# Reading an antibody interface with a stress-response A/B barrel protein

The starting design is an antibody Fv modelled against a stress-response A/B barrel domain-containing protein from leotiomyceta, possibly a single domain of it. All structures and outcomes here come from prediction, not from measurement.

Target: MPITRVTMFKIPDPEHQKQVLEKYKSLAKEAMKDGKLYILSLTAGRPHDDPRRKGYTVTAISRFASMEDMQYYDSQCAAHASLKQFVGPLKEDVMTVFFEADVEA

Starting design: VH: QVQLQQSGPRLVRPSQTLSLTCAISGDSITNKDSIWNWIRQSPSRGLEWLGYTYSGGFVFNDYAVSVKSRITVNPDTSRNQFTLQLNSVTPEDTALYYCARYHVEGGFDYWGQGTLVTVSS VL: QSALTQPASVSGSPGQSITISCTGTSSDASGSYGISWYQQHPDKAPKVLLYYVNKRASGVSSRFSGSKSGNTASLTISGLQAEDQADYHCSSEPGYDPPVFGGGTKLTVL

A model of the two together, with the target as the first chain:
Amino acid sequence: MPITRVTMFKIPDPEHQKQVLEKYKSLAKEAMKDGKLYILSLTAGRPHDDPRRKGYTVTAISRFASMEDMQYYDSQCAAHASLKQFVGPLKEDVMTVFFEADVEA
Amino acid sequence: QVQLQQSGPRLVRPSQTLSLTCAISGDSITNKDSIWNWIRQSPSRGLEWLGYTYSGGFVFNDYAVSVKSRITVNPDTSRNQFTLQLNSVTPEDTALYYCARYHVEGGFDYWGQGTLVTVSS
Amino acid sequence: QSALTQPASVSGSPGQSITISCTGTSSDASGSYGISWYQQHPDKAPKVLLYYVNKRASGVSSRFSGSKSGNTASLTISGLQAEDQADYHCSSEPGYDPPVFGGGTKLTVL
Repeated sequence: MPITRVTMFKIPDPEHQKQVLEKYKSLAKEAMKDGKLYILSLTAGRPHDDPRRKGYTVTAISRFASMEDMQYYDSQCAAHASLKQFVGPLKEDVMTVFFEADVEA
Repeated sequence: QVQLQQSGPRLVRPSQTLSLTCAISGDSITNKDSIWNWIRQSPSRGLEWLGYTYSGGFVFNDYAVSVKSRITVNPDTSRNQFTLQLNSVTPEDTALYYCARYHVEGGFDYWGQGTLVTVSS
Repeated sequence: QSALTQPASVSGSPGQSITISCTGTSSDASGSYGISWYQQHPDKAPKVLLYYVNKRASGVSSRFSGSKSGNTASLTISGLQAEDQADYHCSSEPGYDPPVFGGGTKLTVL
């Protein structure tokens, strides 16, 4: 069952936002499980300046073939670990949710 | 071969600042895959991560909540070393202090020799 | 805040297998951390055994293996030997949150 993952960051400095997006671009090309690309899709961007964004300034949406692949991404993926280490001191907040689609249109 | 060599005083009086230095050989403090850490060990608390510095493009630091108000970790790229400063020490800061490299493909893979710091009047 | 709980001690006989657990709190939304494991003999600095749950560091025997299920990571030592008597520490990897060490486990080989 595919897993959709949404991560949002509060990163106040626009230059840091750009650099985190570059890390996501590298991540999409470099993340491997057993020597193979395993992330089905990855989209990242900066939410438009709308008060409903509540200060979140970078969003990434990723999809995985299984919960196992998503858990690998969480705890065993070197490319993802590199991104997390880069973002950690730059963000004021992070929110991550992941789910199997209850609704598909 | 990566080596971390520690230096600094072993006795510090209460309310003073503890200062330690970690010199790096076989790697660069600016390595984009490495962060440079201070970790201490005591019988009552075991291993306790204190903070790190990263200099692989930006310079940024992070610190444990327990010491955040009193700690600074500074890189010195010209000497390929980094320092710990811990202000306003108490006897509770008595511990064996290590510096350590964390590498994305190895974990905390290289450690200094350790410095036993006693905080006592 | 994340905390990692390890048993204070475990014991085993030569040739047996033993497992040391490392359990994180369930309240951490990013609690799916990679876990690393360290061996520490008396008067020595810790030595990395495993990182990213189950990847062995260079030169580490295949007798050391790792797994993770939910918030609990496990280090398994098979074919227990006298030199395995040491303290064992788990750690979360640096990421969105700073790293945290477990309380440590003393392994006695009887």

HC and LC mark the antibody's heavy and light chains, and numbering runs sequentially along each chain.

The Fv sits on a mostly helical surface. HC F58 lies against target H16, Q19 and F86, HC F60 against target P89, and HC Y102 and LC P94 against target Q85. CDR-L2 gathers around target Q76, while LC S32 hydrogen-bonds to target D74. LC Y96 nestles among target F9, K84, V87 and V94, with a backbone hydrogen bond to K91.

Each step makes one or more swaps in the parent, the best design so far, and is judged against it.

## Step 1

Problem: What does HC F58V do in CDR-H2?

Solution: Predicted affinity rises sharply, and the variant becomes the parent. Valine keeps the contact with target F86 but gives up H16 and Q19, while HC Y102 gains a hydrogen bond to target Q85. A compact hydrophobic side chain may let this loop settle better than a ring does.

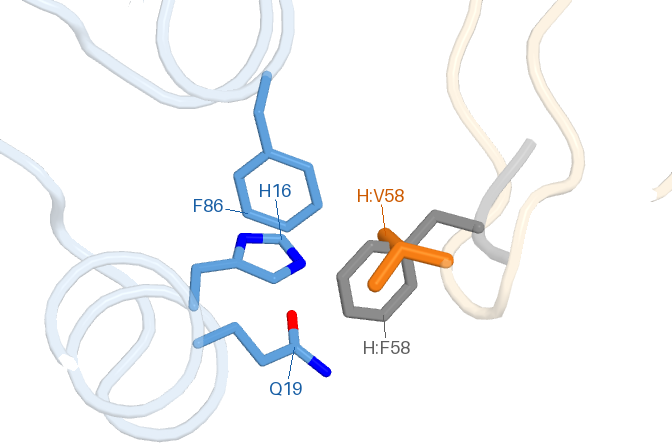
HC F58V is shown with the old side chain gray, the new one orange, and target H16, Q19 and F86 blue. Throughout, dashed lines are the polar contacts of just the one model drawn; a bond that most other predictions lack is treated as absent in the text.

## Step 2

Problem: How does LC V53N fare in CDR-L2?

Solution: It is disfavored by the calculation, so the parent stays. Valine rests against target Q76, whereas asparagine only grazes S75. HC Y102 loses its hydrogen bond to target Q85. HC E105 gains packing against target A78 and LC Y52 a backbone hydrogen bond to target Q76, but these apparently do not compensate.

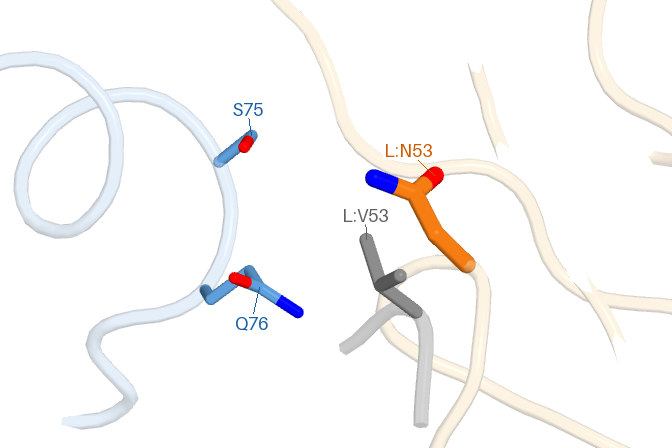
LC V53N is shown beside target S75 and Q76.

## Step 3

Problem: HC F60G removes a ring from CDR-H2. What follows?

Solution: The modelled interaction gets stronger, and the swap is kept. Phenylalanine lies against target F86 and P89, while glycine scarcely reaches P89. Elsewhere, HC D33 gains a hydrogen bond to target S82, and HC V58 and V104 meet target L90 and A81, respectively, although hydrogen bonds to target K84 and Q85 disappear. Less bulk or a more flexible backbone may allow the Fv to reseat.

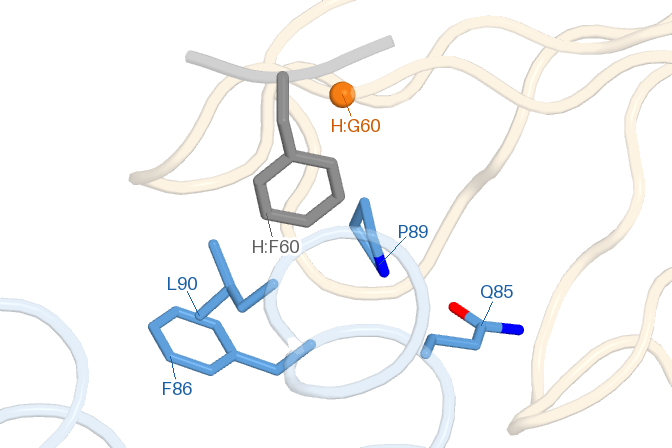
HC F60G is shown with target Q85, F86, P89 and L90.

## Step 4

Problem: What happens when HC I35T in CDR-H1 joins LC Y33G/V53N in CDR-L1 and CDR-L2?

Solution: The combination is predicted to boost binding, and all three swaps carry forward. HC T35 sits against target Q85, which isoleucine only brushes, and a small polar side chain plausibly suits that amide. Target Q85 also gains a backbone hydrogen bond with HC S34 and packing from HC Y54.

Both LC positions remain marginal contacts near target S75. HC E105 picks up target A78, while LC Y52 leaves target A78 and A81 and HC V104 leaves target S82. No single swap can take the credit, and LC V53N, disfavored alone earlier, may simply be a passenger.

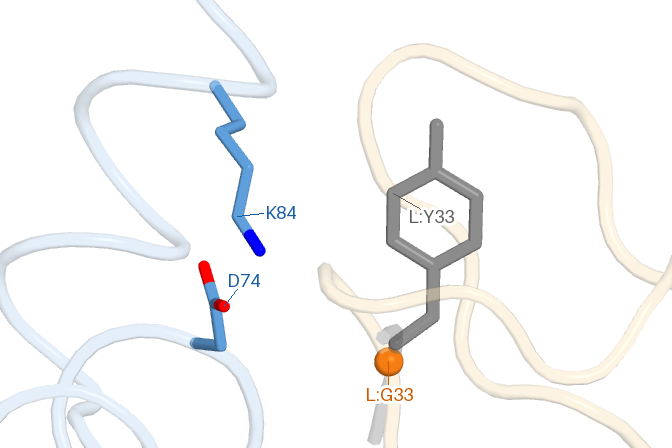
LC Y33G is shown with target D74 and K84.

## Step 5

Problem: How does HC Y54L/G60Y in CDR-H2 fare together with LC Y96F in CDR-L3?

Solution: Predicted affinity falls steeply, and the parent stands. In the parent, HC Y54 lies against target Q85 and F86, HC G60 skims target P89, and LC Y96 contacts target F9, K84, V87, K91 and V94. The variant cannot be placed reliably, so its contacts offer no explanation. Renewed bulk at HC 60 is one suspect, given step 3.

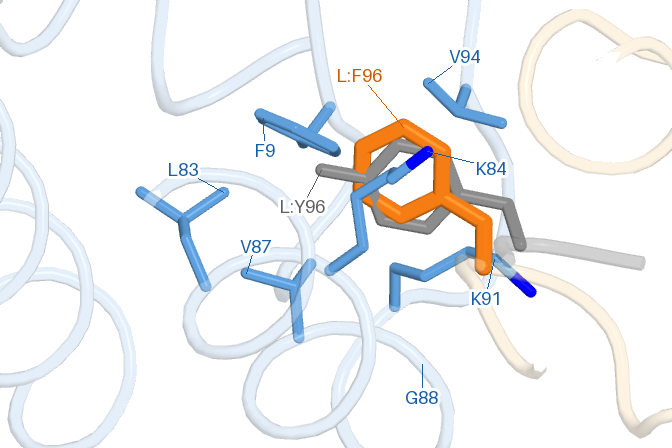
LC Y96F is shown among target residues including F9, K84, V87, K91 and V94.

## Step 6

Problem: LC S32T adds a methyl group in CDR-L1. What is the effect?

Solution: Predicted affinity is essentially unchanged, so serine stays. Both side chains only skim target D74 and S75, and threonine drops a faint contact with K84. The methyl probably has little to press against.

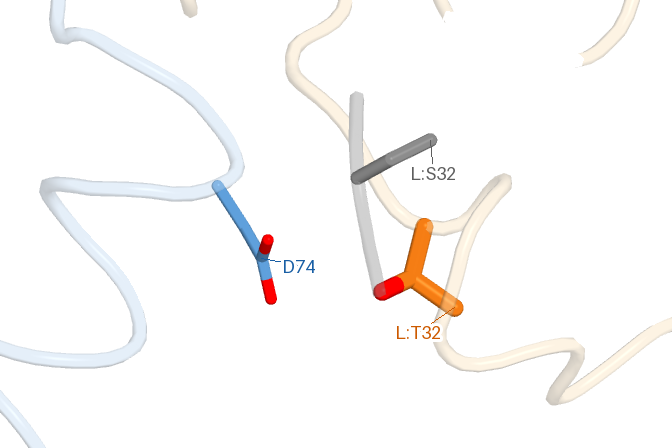
LC S32T is shown near target D74, with the parent overlaid on the new pose.

## Step 7

Problem: What comes of LC G31K/S32Y/P98G, spanning CDR-L1 and CDR-L3?

Solution: The calculation has no clear preference, and the parent is retained. LC Y32 trades serine's light contacts for packing against target F98, and LC Y52 regains target A78. Neither LC K31 nor LC G98 holds a steady contact. Added packing evidently need not strengthen predicted binding.

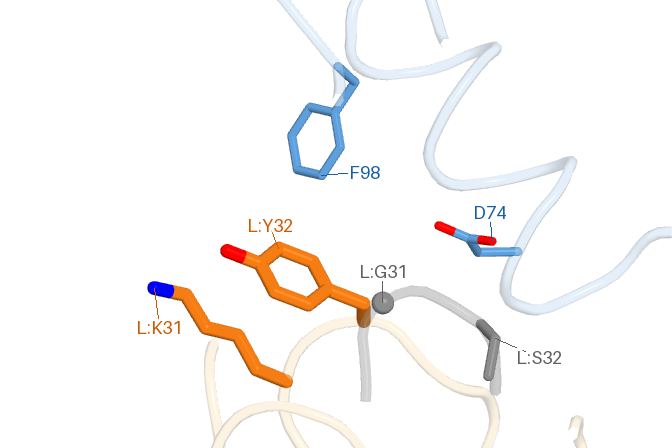
LC G31K/S32Y is shown with target D74 and F98, with the parent overlaid on the new pose.

## Step 8

Problem: HC Y54F removes a hydroxyl from CDR-H2. How does the design respond?

Solution: The modelled interaction holds about level, and tyrosine stays. Either ring lies against target Q85 and F86, suggesting that the hydroxyl contributes little.

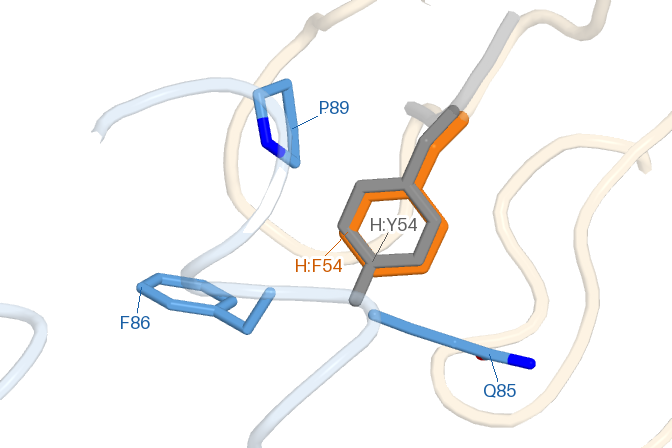
HC Y54F is shown with target Q85, F86 and P89.

## Step 9

Problem: What does replacing a charge with a hydrophobic group, HC E105L, do in CDR-H3?

Solution: The variant is expected to be a weaker binder and is set aside. Both side chains contact target A78. HC Y52 and Y54 gain packing on target P89, and HC Y102 on target Q85. However, HC T35 leaves target Q85, and the backbone hydrogen bonds from HC S34 to target Q85 and LC Y52 to target Q76 vanish. The cost seems to lie in this wider shift.

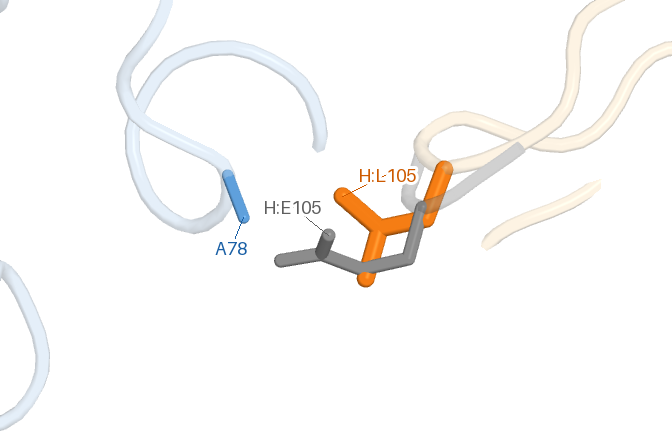
HC E105L is shown beside target A78.

## Step 10

Problem: What follows from HC S34T/V104A, in CDR-H1 and CDR-H3, together with LC Y96A?

Solution: The set is strongly disfavored by the calculation and is dropped. The swaps alter HC S34, bonded to target Q85, trim HC V104, which lies against target A81 and Q85, and remove the LC ring beside target F9 and V87. Losing that ring is a plausible cause, but the swap is not isolated and the variant has no trustworthy binding geometry.

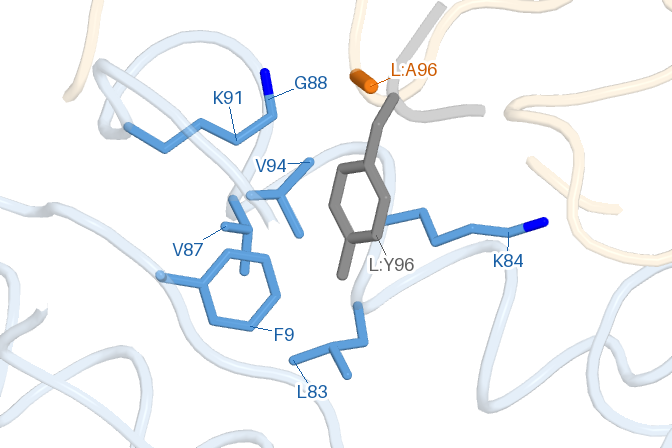
LC Y96A is shown among target residues including F9, K84, V87, K91 and V94.

## Step 11

Problem: How does LC G31K behave alone in CDR-L1?

Solution: Predicted affinity hardly moves, and the parent remains. Glycine grazes target D74. Lysine could in principle pair with that acid, but it forms no lasting target contact.

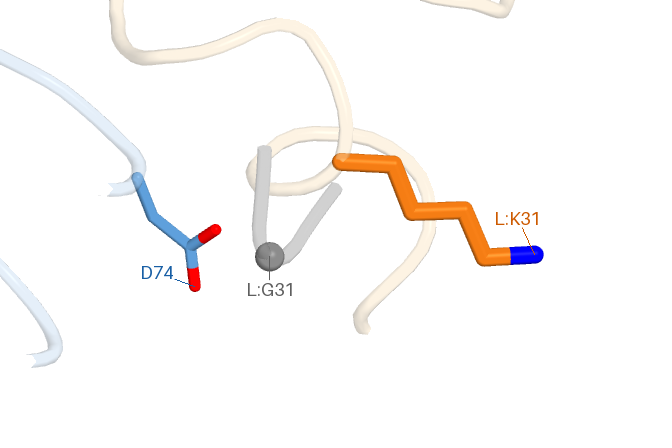
LC G31K is shown with target D74.

## Step 12

Problem: LC G34Y puts a ring into CDR-L1. What results?

Solution: The modelled interaction gets much weaker, so glycine stays. Where glycine only brushes target S75, tyrosine presses against it and hydrogen-bonds to D74. Yet the backbone hydrogen bonds to target Q85 and Q76 and the HC T35 packing are lost, as in step 9. The ring may push the Fv out of position.

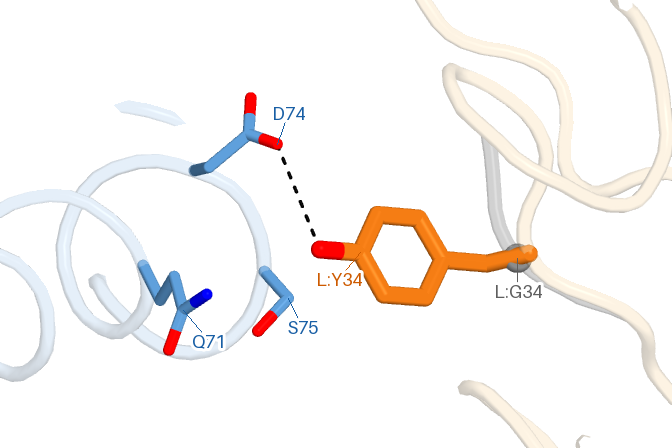
LC G34Y is shown with target Q71, D74 and S75, with the parent overlaid on the new pose.

## Step 13

Problem: HC G57S and LC G31F/G95Y replace glycines in CDR-H2, CDR-L1 and CDR-L3. What is the outcome?

Solution: They are predicted to diminish binding greatly, and none is kept. LC Y95 covers target A81, K84 and Q85, where glycine only skims K84, and LC Y52 gains target A81. HC S57 merely grazes target F86, and LC F31 finds no stable partner. Meanwhile, HC D33 loses its hydrogen bond to target S82, and HC Y54 leaves target F86. Crowding or lost flexibility could be responsible, but no one swap can be blamed.

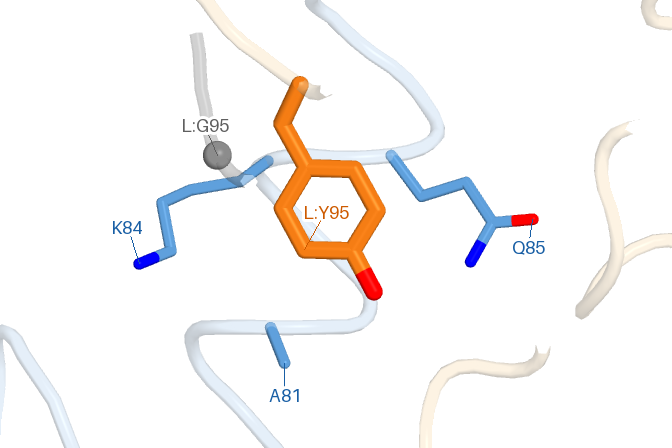
LC G95Y is shown with target A81, K84 and Q85.

## Step 14

Problem: What does HC N61F do in CDR-H2?

Solution: Predicted binding stays about the same, and asparagine is retained. Both residues scarcely reach target P89, so this position is probably too peripheral to matter much.

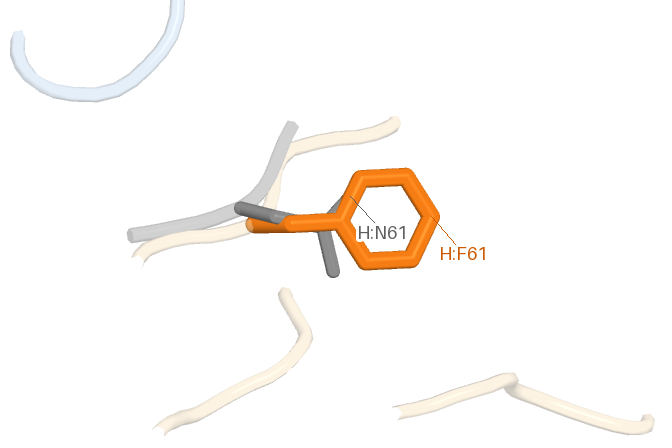
HC N61F is shown with no target residue close enough to draw.

## Step 15

Problem: How does HC V58F fare now that nearby HC 60 is glycine?

Solution: Predicted affinity falls, and valine stays. Phenylalanine keeps valine's contacts with target F86 and L90 and adds P89, so contacts alone do not explain the drop. Together with step 1, this suggests that the smaller side chain fits better in either setting.

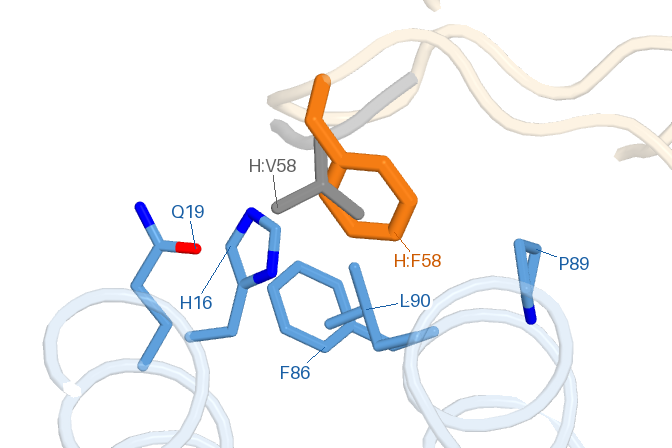
HC V58F is shown with target H16, Q19, F86, P89 and L90.

## What this target wants from a binder

The best design of the series comes from step 4. It carries HC I35T/F58V/F60G and LC Y33G/V53N and is expected to be a much stronger binder than the start, with a confidently modelled interface.

Final design: VH: QVQLQQSGPRLVRPSQTLSLTCAISGDSITNKDSTWNWIRQSPSRGLEWLGYTYSGGVVGNDYAVSVKSRITVNPDTSRNQFTLQLNSVTPEDTALYYCARYHVEGGFDYWGQGTLVTVSS VL: QSALTQPASVSGSPGQSITISCTGTSSDASGSGGISWYQQHPDKAPKVLLYYNNKRASGVSSRFSGSKSGNTASLTISGLQAEDQADYHCSSEPGYDPPVFGGGTKLTVL

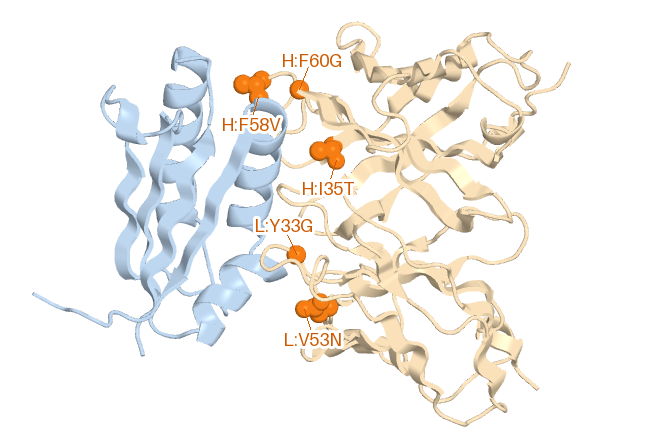
The final complex is shown with the target pale blue, the binder pale orange, and side chains that differ from the start as orange spheres.

The predictions favor a heavy chain fitted closely around target Q85 and F86. Small polar HC S34 and T35 engage target Q85, and HC 54 accepts either tyrosine or phenylalanine. Valine at HC 58, against target F86 and L90, and glycine at HC 60 are each preferred to phenylalanine. HC D33, V104 and E105 meet target S82, A81 and A78, respectively, with glutamate preferred to leucine at HC 105.

In the favored model, LC Y52, N54 and K55 hydrogen-bond to target Q76, and LC Y96 fills the patch around target F9, V87 and V94. Keeping that tyrosine looks prudent, although it is only ever changed alongside other residues.

The calculations discourage tyrosine at LC 34 and, less certainly, at LC 95, and show little to gain from the swaps tried at LC 31, LC 32 or HC 61. Above all, they favor preserving the backbone hydrogen bonds to target Q76 and Q85 over adding local contacts at their expense.